The binder covers a sheet-rich face of its target, a broad patch of β-strand where aromatic and aliphatic side chains sit among serines, threonines, glutamines and histidines. The target is a cupin domain-containing protein from Spirosomataceae, and the stretch used here may be only one domain of it. Cupins are known for their compact β-barrel fold. The binder is a minibinder of 65 residues. No binding was measured here: the structures and the changes in binding are all computed predictions.

The target sequence is: MSRTDALSPEQLREELEENTQNQSVGDTLLFENDKVKVWHICLQPGERIHYHRHNYDYFWTVLQDGQGVSNQEDGSQVSFTFKKGQTSFQNIIEQGSSIHDLKNTGTGILEFITTELK

The starting binder sequence is: QRYTATVEFDDDNGGTAEVEFDDGSEYYATLDADGNIDFEYDDDLDDDEIEYIRAVIIYVLFNVI

Here is the predicted structure of the unmutated complex.
């Protein structure tokens, strides 16, 4: 299925079920050692990253202003407007594992560096 | 309970969150640059409801990407 295809609610549920153990939280793994994984995410307008699970604490920095939508495990949906340089830390150890997708709903490139802390 | 949320971040890592639940109720929060969340609502809520809604707001601001 193309990264730009629109998905029905049923297709999203199927993707979630297929990806419950998908720990690829970005498009490209840039660096990994025994302490960190560093990922690049680069989405053209309408592209998505499939559902993926975070099991490590992580943080990201957005590289461009942008807009996205993320579907959650329970079917809830969150729309975002991002500002270049925005950085956010997610405490998975404290708050528990999460699984979600992300779609670029803006007109420019939606781009992040995401760093997982093993 | 499912929801739809809209989160807008500003230049200072602050932002806003609007959360609409399937029952049509809506809640609003602001995040300032120091990390403080101001959670606003007009509904008559008990403490358990407030705690749950606050947890959703924190989640959508910090944990969805």
């Amino acid at each position: 299925m193309s990264r730009t295809d629109a998905l029905s609610p049923e297709q999203l549920r199927e993707e979630l079920e297929e990806n419950t153990q998908n720990q690829s939280v970005g498009d490209t793994l840039l660096f990994e050692n025994d302490k960190v994984k560093v990922w690049h995410i680069c989405l053209q307008p309408g592209e998505r990253i499939h559902y993926h699970r975070h099991n490590y604490d992580y943080f990201w920095t957005v590289l461009q202003d942008g807009q996205g939508v993320s579907n959650q495990e329970d079917g809830s949906q969150v729309s975002f407007t991002f500002k270049k340089g925005q950085t956010s830390f997610q405490n998975i150890i404290e708050q528990g594992s999460s699984i979600h997708d992300l779609k670029n709903t803006g007109t420019g490139i939606l781009e992040f560096i995401t760093t997982e802390l093993k | 309970q499912r929801y739809t949320a809209t989160v807008e971040f500003d230049d200072d890592n602050g932002g806003t969150a609007e959360v609409e639940f399937d029952d049509g109720s809506e809640y609003y929060a602001t995040l300032d640059a120091d990390g403080n969340i101001d959670f606003e609502y007009d509904d008559d809520l008990d403490d358990d409801e407030i705690e749950y809604i606050r947890a959703v707001i924190i989640y959508v601001l910090f944990n969805v990407i």

In the starting model, the binder's first strand lies along a target strand. The backbones of Y3, A5, V7 and F9 pair with the target's Q77, S79 and T81, while the side chains of A5, V7 and F9 reach V78 and F80. The second contact region is the end of the binder's helix and the tail after it. There Y59 meets the target's Q72, V60 meets V78, and V64 and I65 settle among hydrophobic residues that include F80. Each trial below changes the working design, meaning the best version so far.

The first trial is I to V at position 65, the binder's last residue. Against the target, this variant is predicted to perform better than the starting design. The isoleucine packs on the target's W60, F80, F82 and F112, and its backbone hydrogen-bonds to Y58 and W60. The valine keeps only W60 and F112 as packing partners, and its backbone bonds move to H54 and H100. The neighboring V64 picks up W60 and F82 but gives up V78. The shorter side chain probably fits this aromatic pocket with less crowding. V65 joins the working design.

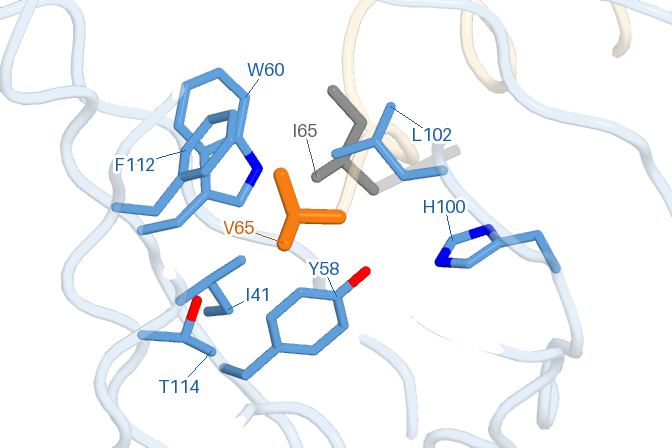
Close-up of I65V, with the old side chain in gray, the new one in orange and target residues including Y58, W60, H100 and F112 in blue. Dashes in these pictures mark polar contacts in a single prediction; the text goes by what most predictions agree on, which may be fewer bonds.

The next trial is T to Q at position 6, in the binder's first strand. Summary for this mutation: a neutral change, by prediction. The threonine makes only slight contact with the target's S79, and the longer glutamine does no more. Its extra length and its amide find no new partner, so the result is likely to reflect a side chain that matters little to the interface. The working design keeps T6.

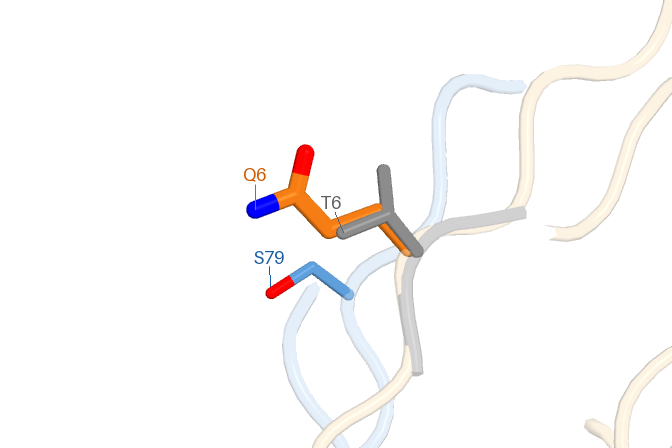
Close-up of T6Q beside the target's S79.

Next comes V to F at position 7, one of the strand residues that face the target. The phenylalanine variant of the binder is predicted to lose affinity. Position 7 itself looks unchanged: its backbone still pairs with S79 and T81, and its side chain still packs on F80. The differences lie nearby, where the binder's F9 no longer touches F82, N13 loses its side-chain hydrogen bond to the backbone of T87, and V64 trades W60 for S70 and V78. The larger ring may be too bulky for this spot and disturb its neighbors. V7 stays.

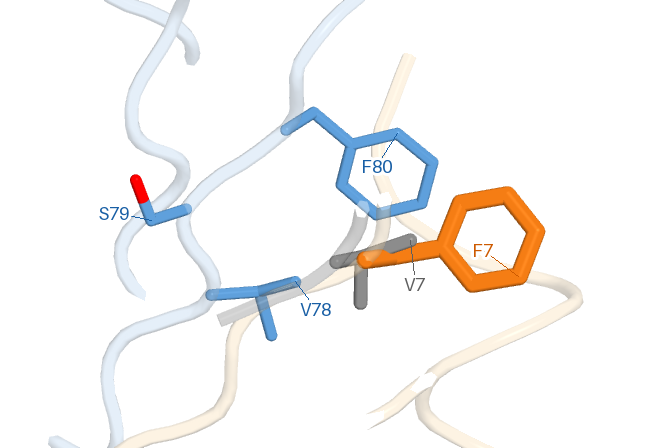
Close-up of V7F against the target's V78, S79 and F80.

Position 9 is also in the first strand, and the trial there is F to E. The glutamate variant's grip on the target is predicted to be much looser than before. The phenylalanine packs on F80, F82 and Q86, and its backbone pairs with T81. The glutamate keeps only Q86, to which it adds a hydrogen bond, and loses both aromatic partners along with the backbone pairing. A charged side chain is presumably a poor replacement for an aromatic one beside two phenylalanines, and one polar bond doesn't appear to make up for it. F9 remains in place.

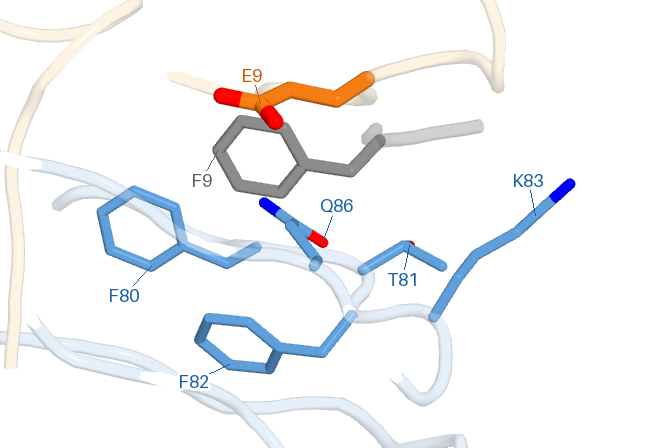
Close-up of F9E, with the target's F80, T81, F82, K83 and Q86.

The following trial is Y to D at position 59, in the helix near the binder's end. Taken alone, the aspartate variant may well bind the target more tightly than the working design, according to the prediction. The tyrosine packs on the target's Q72 and hydrogen-bonds to it, whereas the short aspartate scarcely reaches that residue. In the new model the backbone of V64 bonds to Y58 and W60, and V65 regains packing on F82. Those shifts in the tail may contribute, but the contacts don't settle why the smaller, charged residue is preferred. They do suggest that the link to Q72 is dispensable. D59 is carried forward.

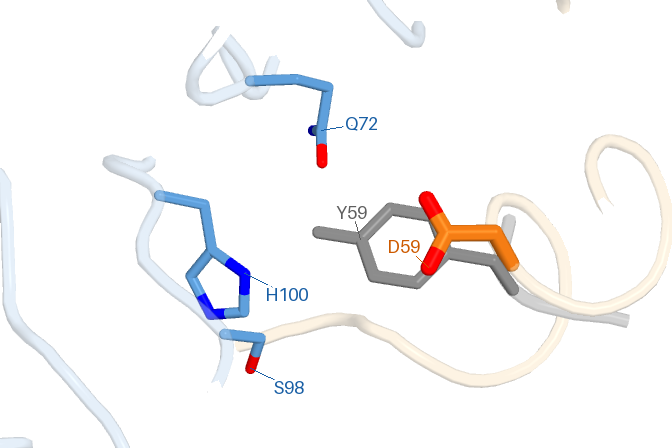
Close-up of Y59D near the target's Q72, S98 and H100.

Attention then turns to the loop after the first strand, with D to H at position 11. Against the target, this variant is predicted to perform worse than the working design. The aspartate lies close to the target's K83 without making much contact, while the histidine packs on that lysine. The local model therefore shows a contact gained, which doesn't explain the loss. One possibility is that the bulkier ring suits this loop poorly. D11 is kept.

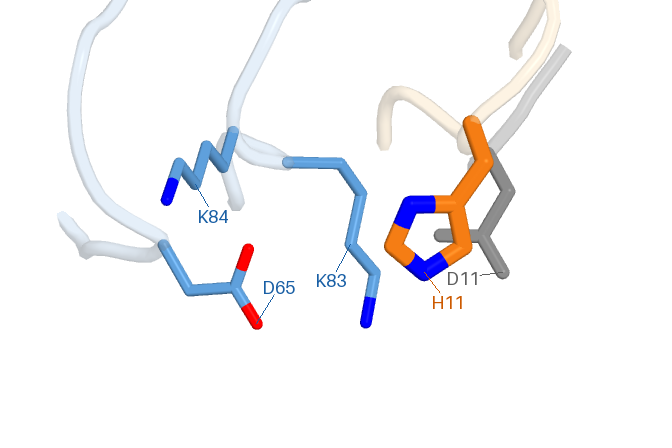
Close-up of D11H, with the target's D65, K83 and K84.

The next trial is E to L at position 8, back in the first strand. Summary for this mutation: a predicted neutral change. The glutamate packs on the target's T81, and the leucine touches it only lightly. Trading a charged side chain for a greasy one of similar reach costs a little contact and brings no measurable shift in the prediction, so this contact with T81 probably contributes little. The working design still has E8.

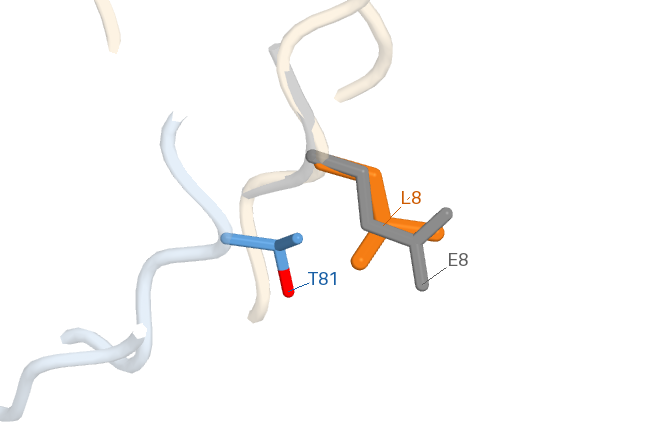
Close-up of E8L beside the target's T81.

At the start of the same strand, the trial is Y to T at position 3. The threonine variant of the binder is predicted to lose a great deal of affinity. The tyrosine's backbone bonds to the target's S76 and Q77, and its ring packs on S76. The threonine keeps the backbone bonds and adds a side-chain hydrogen bond to S76, but the packing is gone. Elsewhere, F9 loses F82, while V65 gains a backbone bond to Y58. The likeliest reason for the drop is the loss of the large aromatic ring, which a small polar group can't replace. Y3 stays.

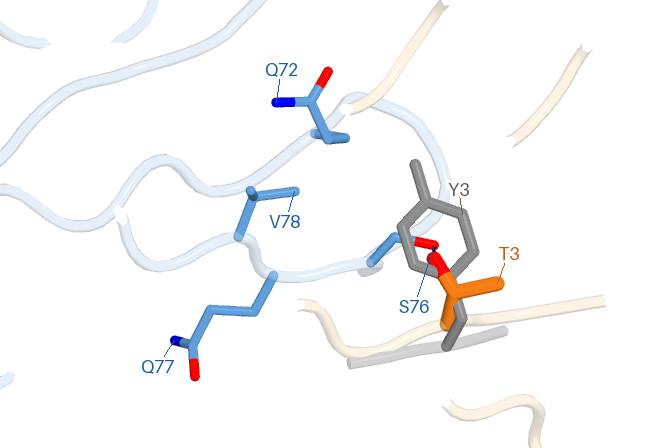
Close-up of Y3T, with the target's Q72, S76, Q77 and V78.

The same position is then tried with Y to R. The arginine variant's grip on the target is predicted to be far looser than before. On local contacts alone it looks attractive: the backbone bonds to S76 and Q77 persist, the side chain still packs on S76, and its positive charge forms a salt bridge with the target's D74. Farther along the strand, however, F9 loses its backbone pairing with T81 and its packing on F82, and E8 leaves T81. Here too the aromatic ring is missing, and the salt bridge doesn't seem to compensate. Y3 is retained.

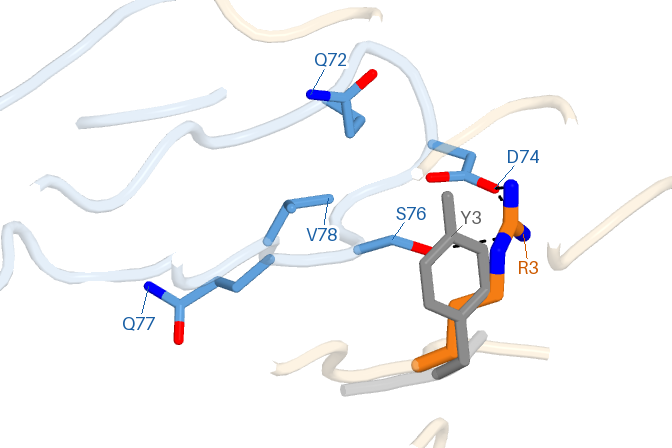
Close-up of Y3R, with the target's Q72, D74, S76, Q77 and V78.

Position 6 comes up again, now as T to S. Taken alone, the serine variant may well bind the target as tightly as the working design, by prediction. Like the threonine, the serine has only a glancing contact with S79. The model also loses V64's backbone bonds to Y58 and W60 and V65's packing on F82, yet the predicted binding holds. Serine and threonine differ by one methyl group, and a side chain this lightly engaged can probably spare it. The working design is unchanged.

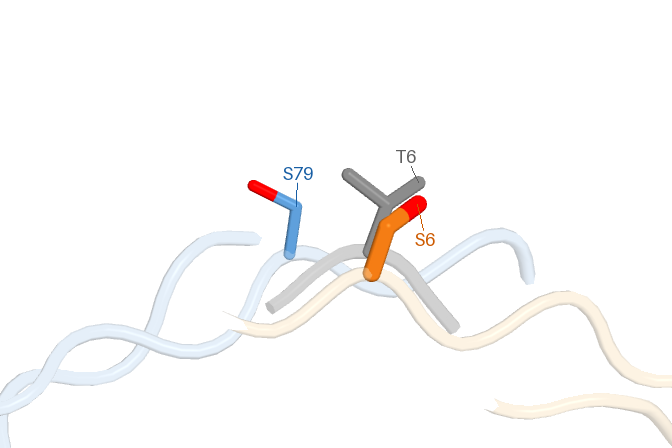
Close-up of T6S beside the target's S79.

The next trial is D to F at position 10, at the far end of the first strand. Against the target, this variant is predicted to perform on par with the working design. The aspartate makes little contact with the target's K83, and the phenylalanine makes no more, even though it is much larger and uncharged. The side chain probably sits at the margin of the interface, where neither its charge nor its size counts for much. D10 remains.

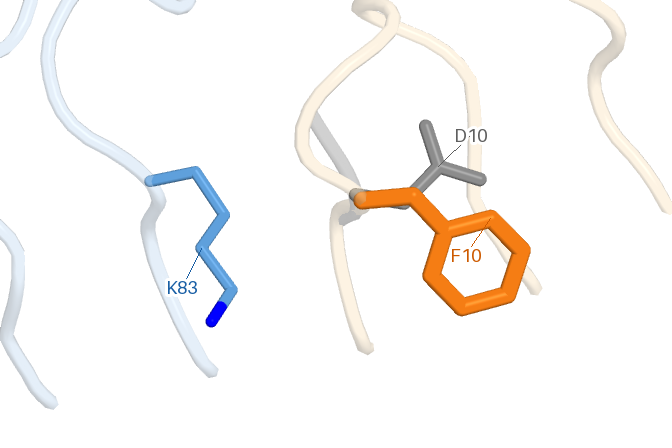
Close-up of D10F near the target's K83.

Position 7 returns with V to I, a smaller step in size than phenylalanine. Summary for this mutation: a large setback, as predicted. The valine packs on V78 and F80, and the isoleucine holds only F80, though its backbone still pairs with S79 and T81. Nearby, F9 loses its backbone pairing with T81 and its contact with F82, and N13 loses its bond to the backbone of T87. The tail shifts as well, with V64 now packing on S70 and V78. As with phenylalanine, added bulk at this position may be what the interface fails to absorb. V7 holds its place.

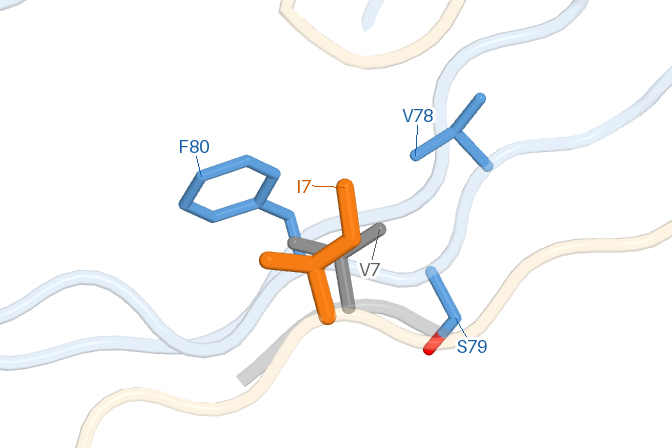
Close-up of V7I against the target's V78, S79 and F80.

The loop residue at position 11 is then changed from D to N. The asparagine variant of the binder is predicted to keep its affinity. Both residues lie near the target's K83 with hardly any contact. Asparagine is almost the same size as aspartate but carries no charge, which suggests that the negative charge beside this lysine isn't doing much. It also means that loss of charge alone is unlikely to account for histidine's poorer showing here. D11 stays in the working design.

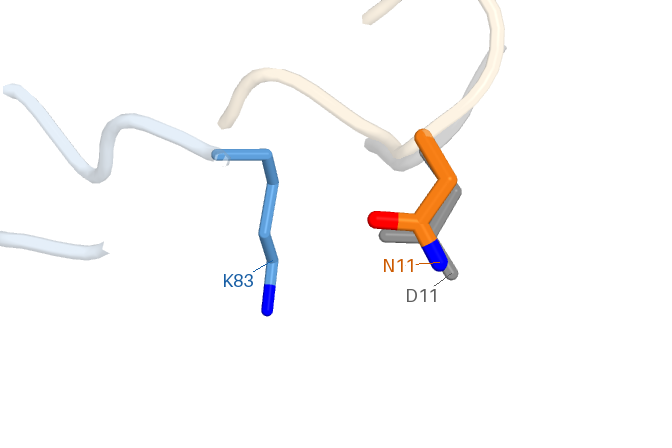
Close-up of D11N near the target's K83.

In the helix, the next trial is F to L at position 62. The leucine variant's grip on the target is predicted to be tighter than before. The phenylalanine contributes a backbone hydrogen bond to Q90 but no notable side-chain packing. With leucine, the backbone bonds to W60 instead, and the side chain packs on Q90. Around it, F9 reaches W60, I58 reaches Q95 and N63 packs on Q90, while V64 and V65 each give up a backbone bond and V65 leaves F82. The smaller, still hydrophobic side chain may let this end of the helix settle more closely. L62 enters the working design.

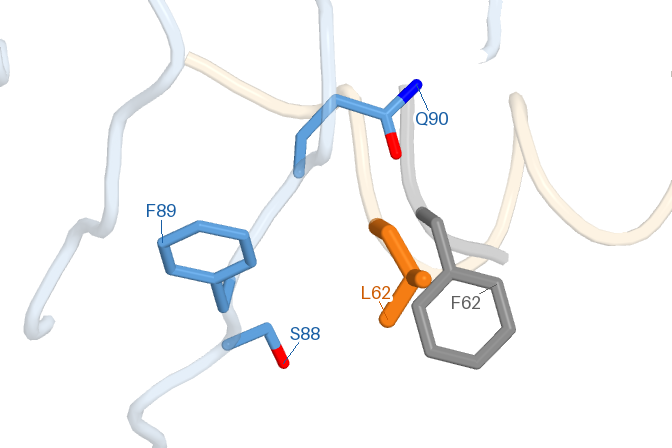
Close-up of F62L, with the target's S88, F89 and Q90.

Two residues earlier in the helix, the trial is V to F at position 60. Taken alone, the phenylalanine variant may well bind the target much less tightly than the working design, the prediction suggests. Both side chains pack on the target's V78, so the direct contact survives. The losses are in the first strand, where F9 drops W60 and F82 and E8 drops T81, while V64 moves onto S70 and V78. The ring is probably too large for the space between helix and target. V60 is kept.

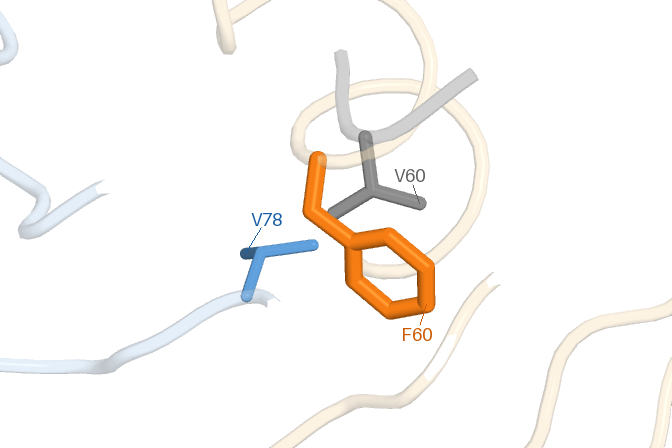
Close-up of V60F against the target's V78.

The next trial is G to S at position 14, in the binder's second strand. Against the target, this variant is predicted to perform far worse than the working design. The glycine lies near Q86 with minimal contact, and the serine has no lasting contact with the target at all. F9 loses W60 and F82, and I58 loses Q95. So small a direct role can't explain so large a drop. Glycine tolerates backbone shapes that other residues resist, so the cause may lie in the binder's own fold. G14 stays.

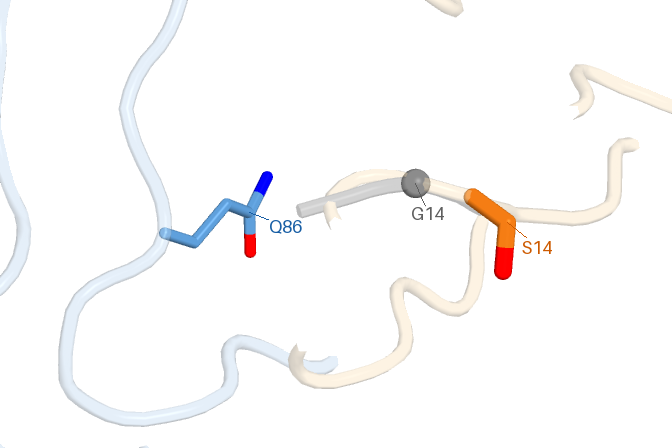
Close-up of G14S near the target's Q86.

Position 8 is revisited with E to Q. Summary for this mutation: a neutral change in predicted binding. The glutamate's packing on T81 shrinks to a light touch with glutamine, much as it does with leucine. Glutamine keeps the length and polarity but not the charge, so the charge is probably not important here. The working design keeps E8.

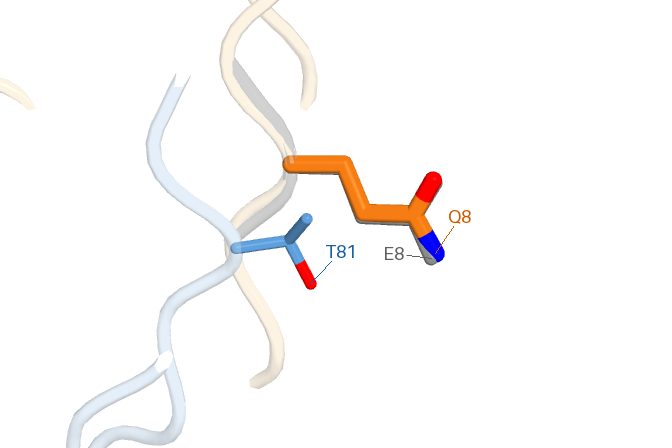
Close-up of E8Q beside the target's T81.

That is the last trial, and the working design at this point is the overall best. It carries three mutations, I65V, Y59D and F62L, and is predicted to bind far better than the starting design, in a pose the model holds with confidence.

The final binder sequence is: QRYTATVEFDDDNGGTAEVEFDDGSEYYATLDADGNIDFEYDDDLDDDEIEYIRAVIIDVLLNVV

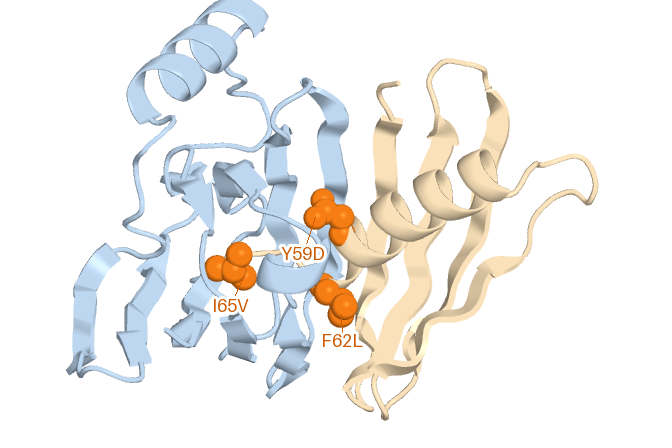
The whole final complex, with the target in pale blue, the binder in pale orange and the side chains that differ from the start as orange spheres.

The predictions favor a binder that holds this target in two places. The first is the strand that pairs with the target's Q77, S79 and T81. Position 3 wants its tyrosine, since neither a small polar residue nor a positively charged one replaces it. Position 7 wants valine, and both larger hydrophobic residues do worse. Position 9 favors phenylalanine, which in the final model packs on W60, F80, F82 and Q86. Glutamate is the only alternative tried there, and it does badly.

The second place is the end of the helix and the tail. Here the predictions favor compact hydrophobic side chains: valine at 60 rather than phenylalanine, leucine at 62 rather than phenylalanine, and valine at 65 rather than isoleucine. At 59, aspartate is preferred to tyrosine, for reasons the contacts leave open. N63 and V64 make many contacts in the final model, including with Y58 and Q90 for N63 and with W60, F80 and F82 for V64, but neither was varied.

Positions 6, 8 and 10 tolerate the changes tried, so they offer room for other design goals. Position 11 accepts asparagine but not histidine, and glycine at 14 is best left alone. The main things to avoid are extra bulk where the strand and helix press against the target, and charge in place of the aromatic residues at 3 and 9. A new hydrogen bond or salt bridge is no guarantee of a gain: at positions 3 and 9, such contacts appear in variants predicted to be much weaker.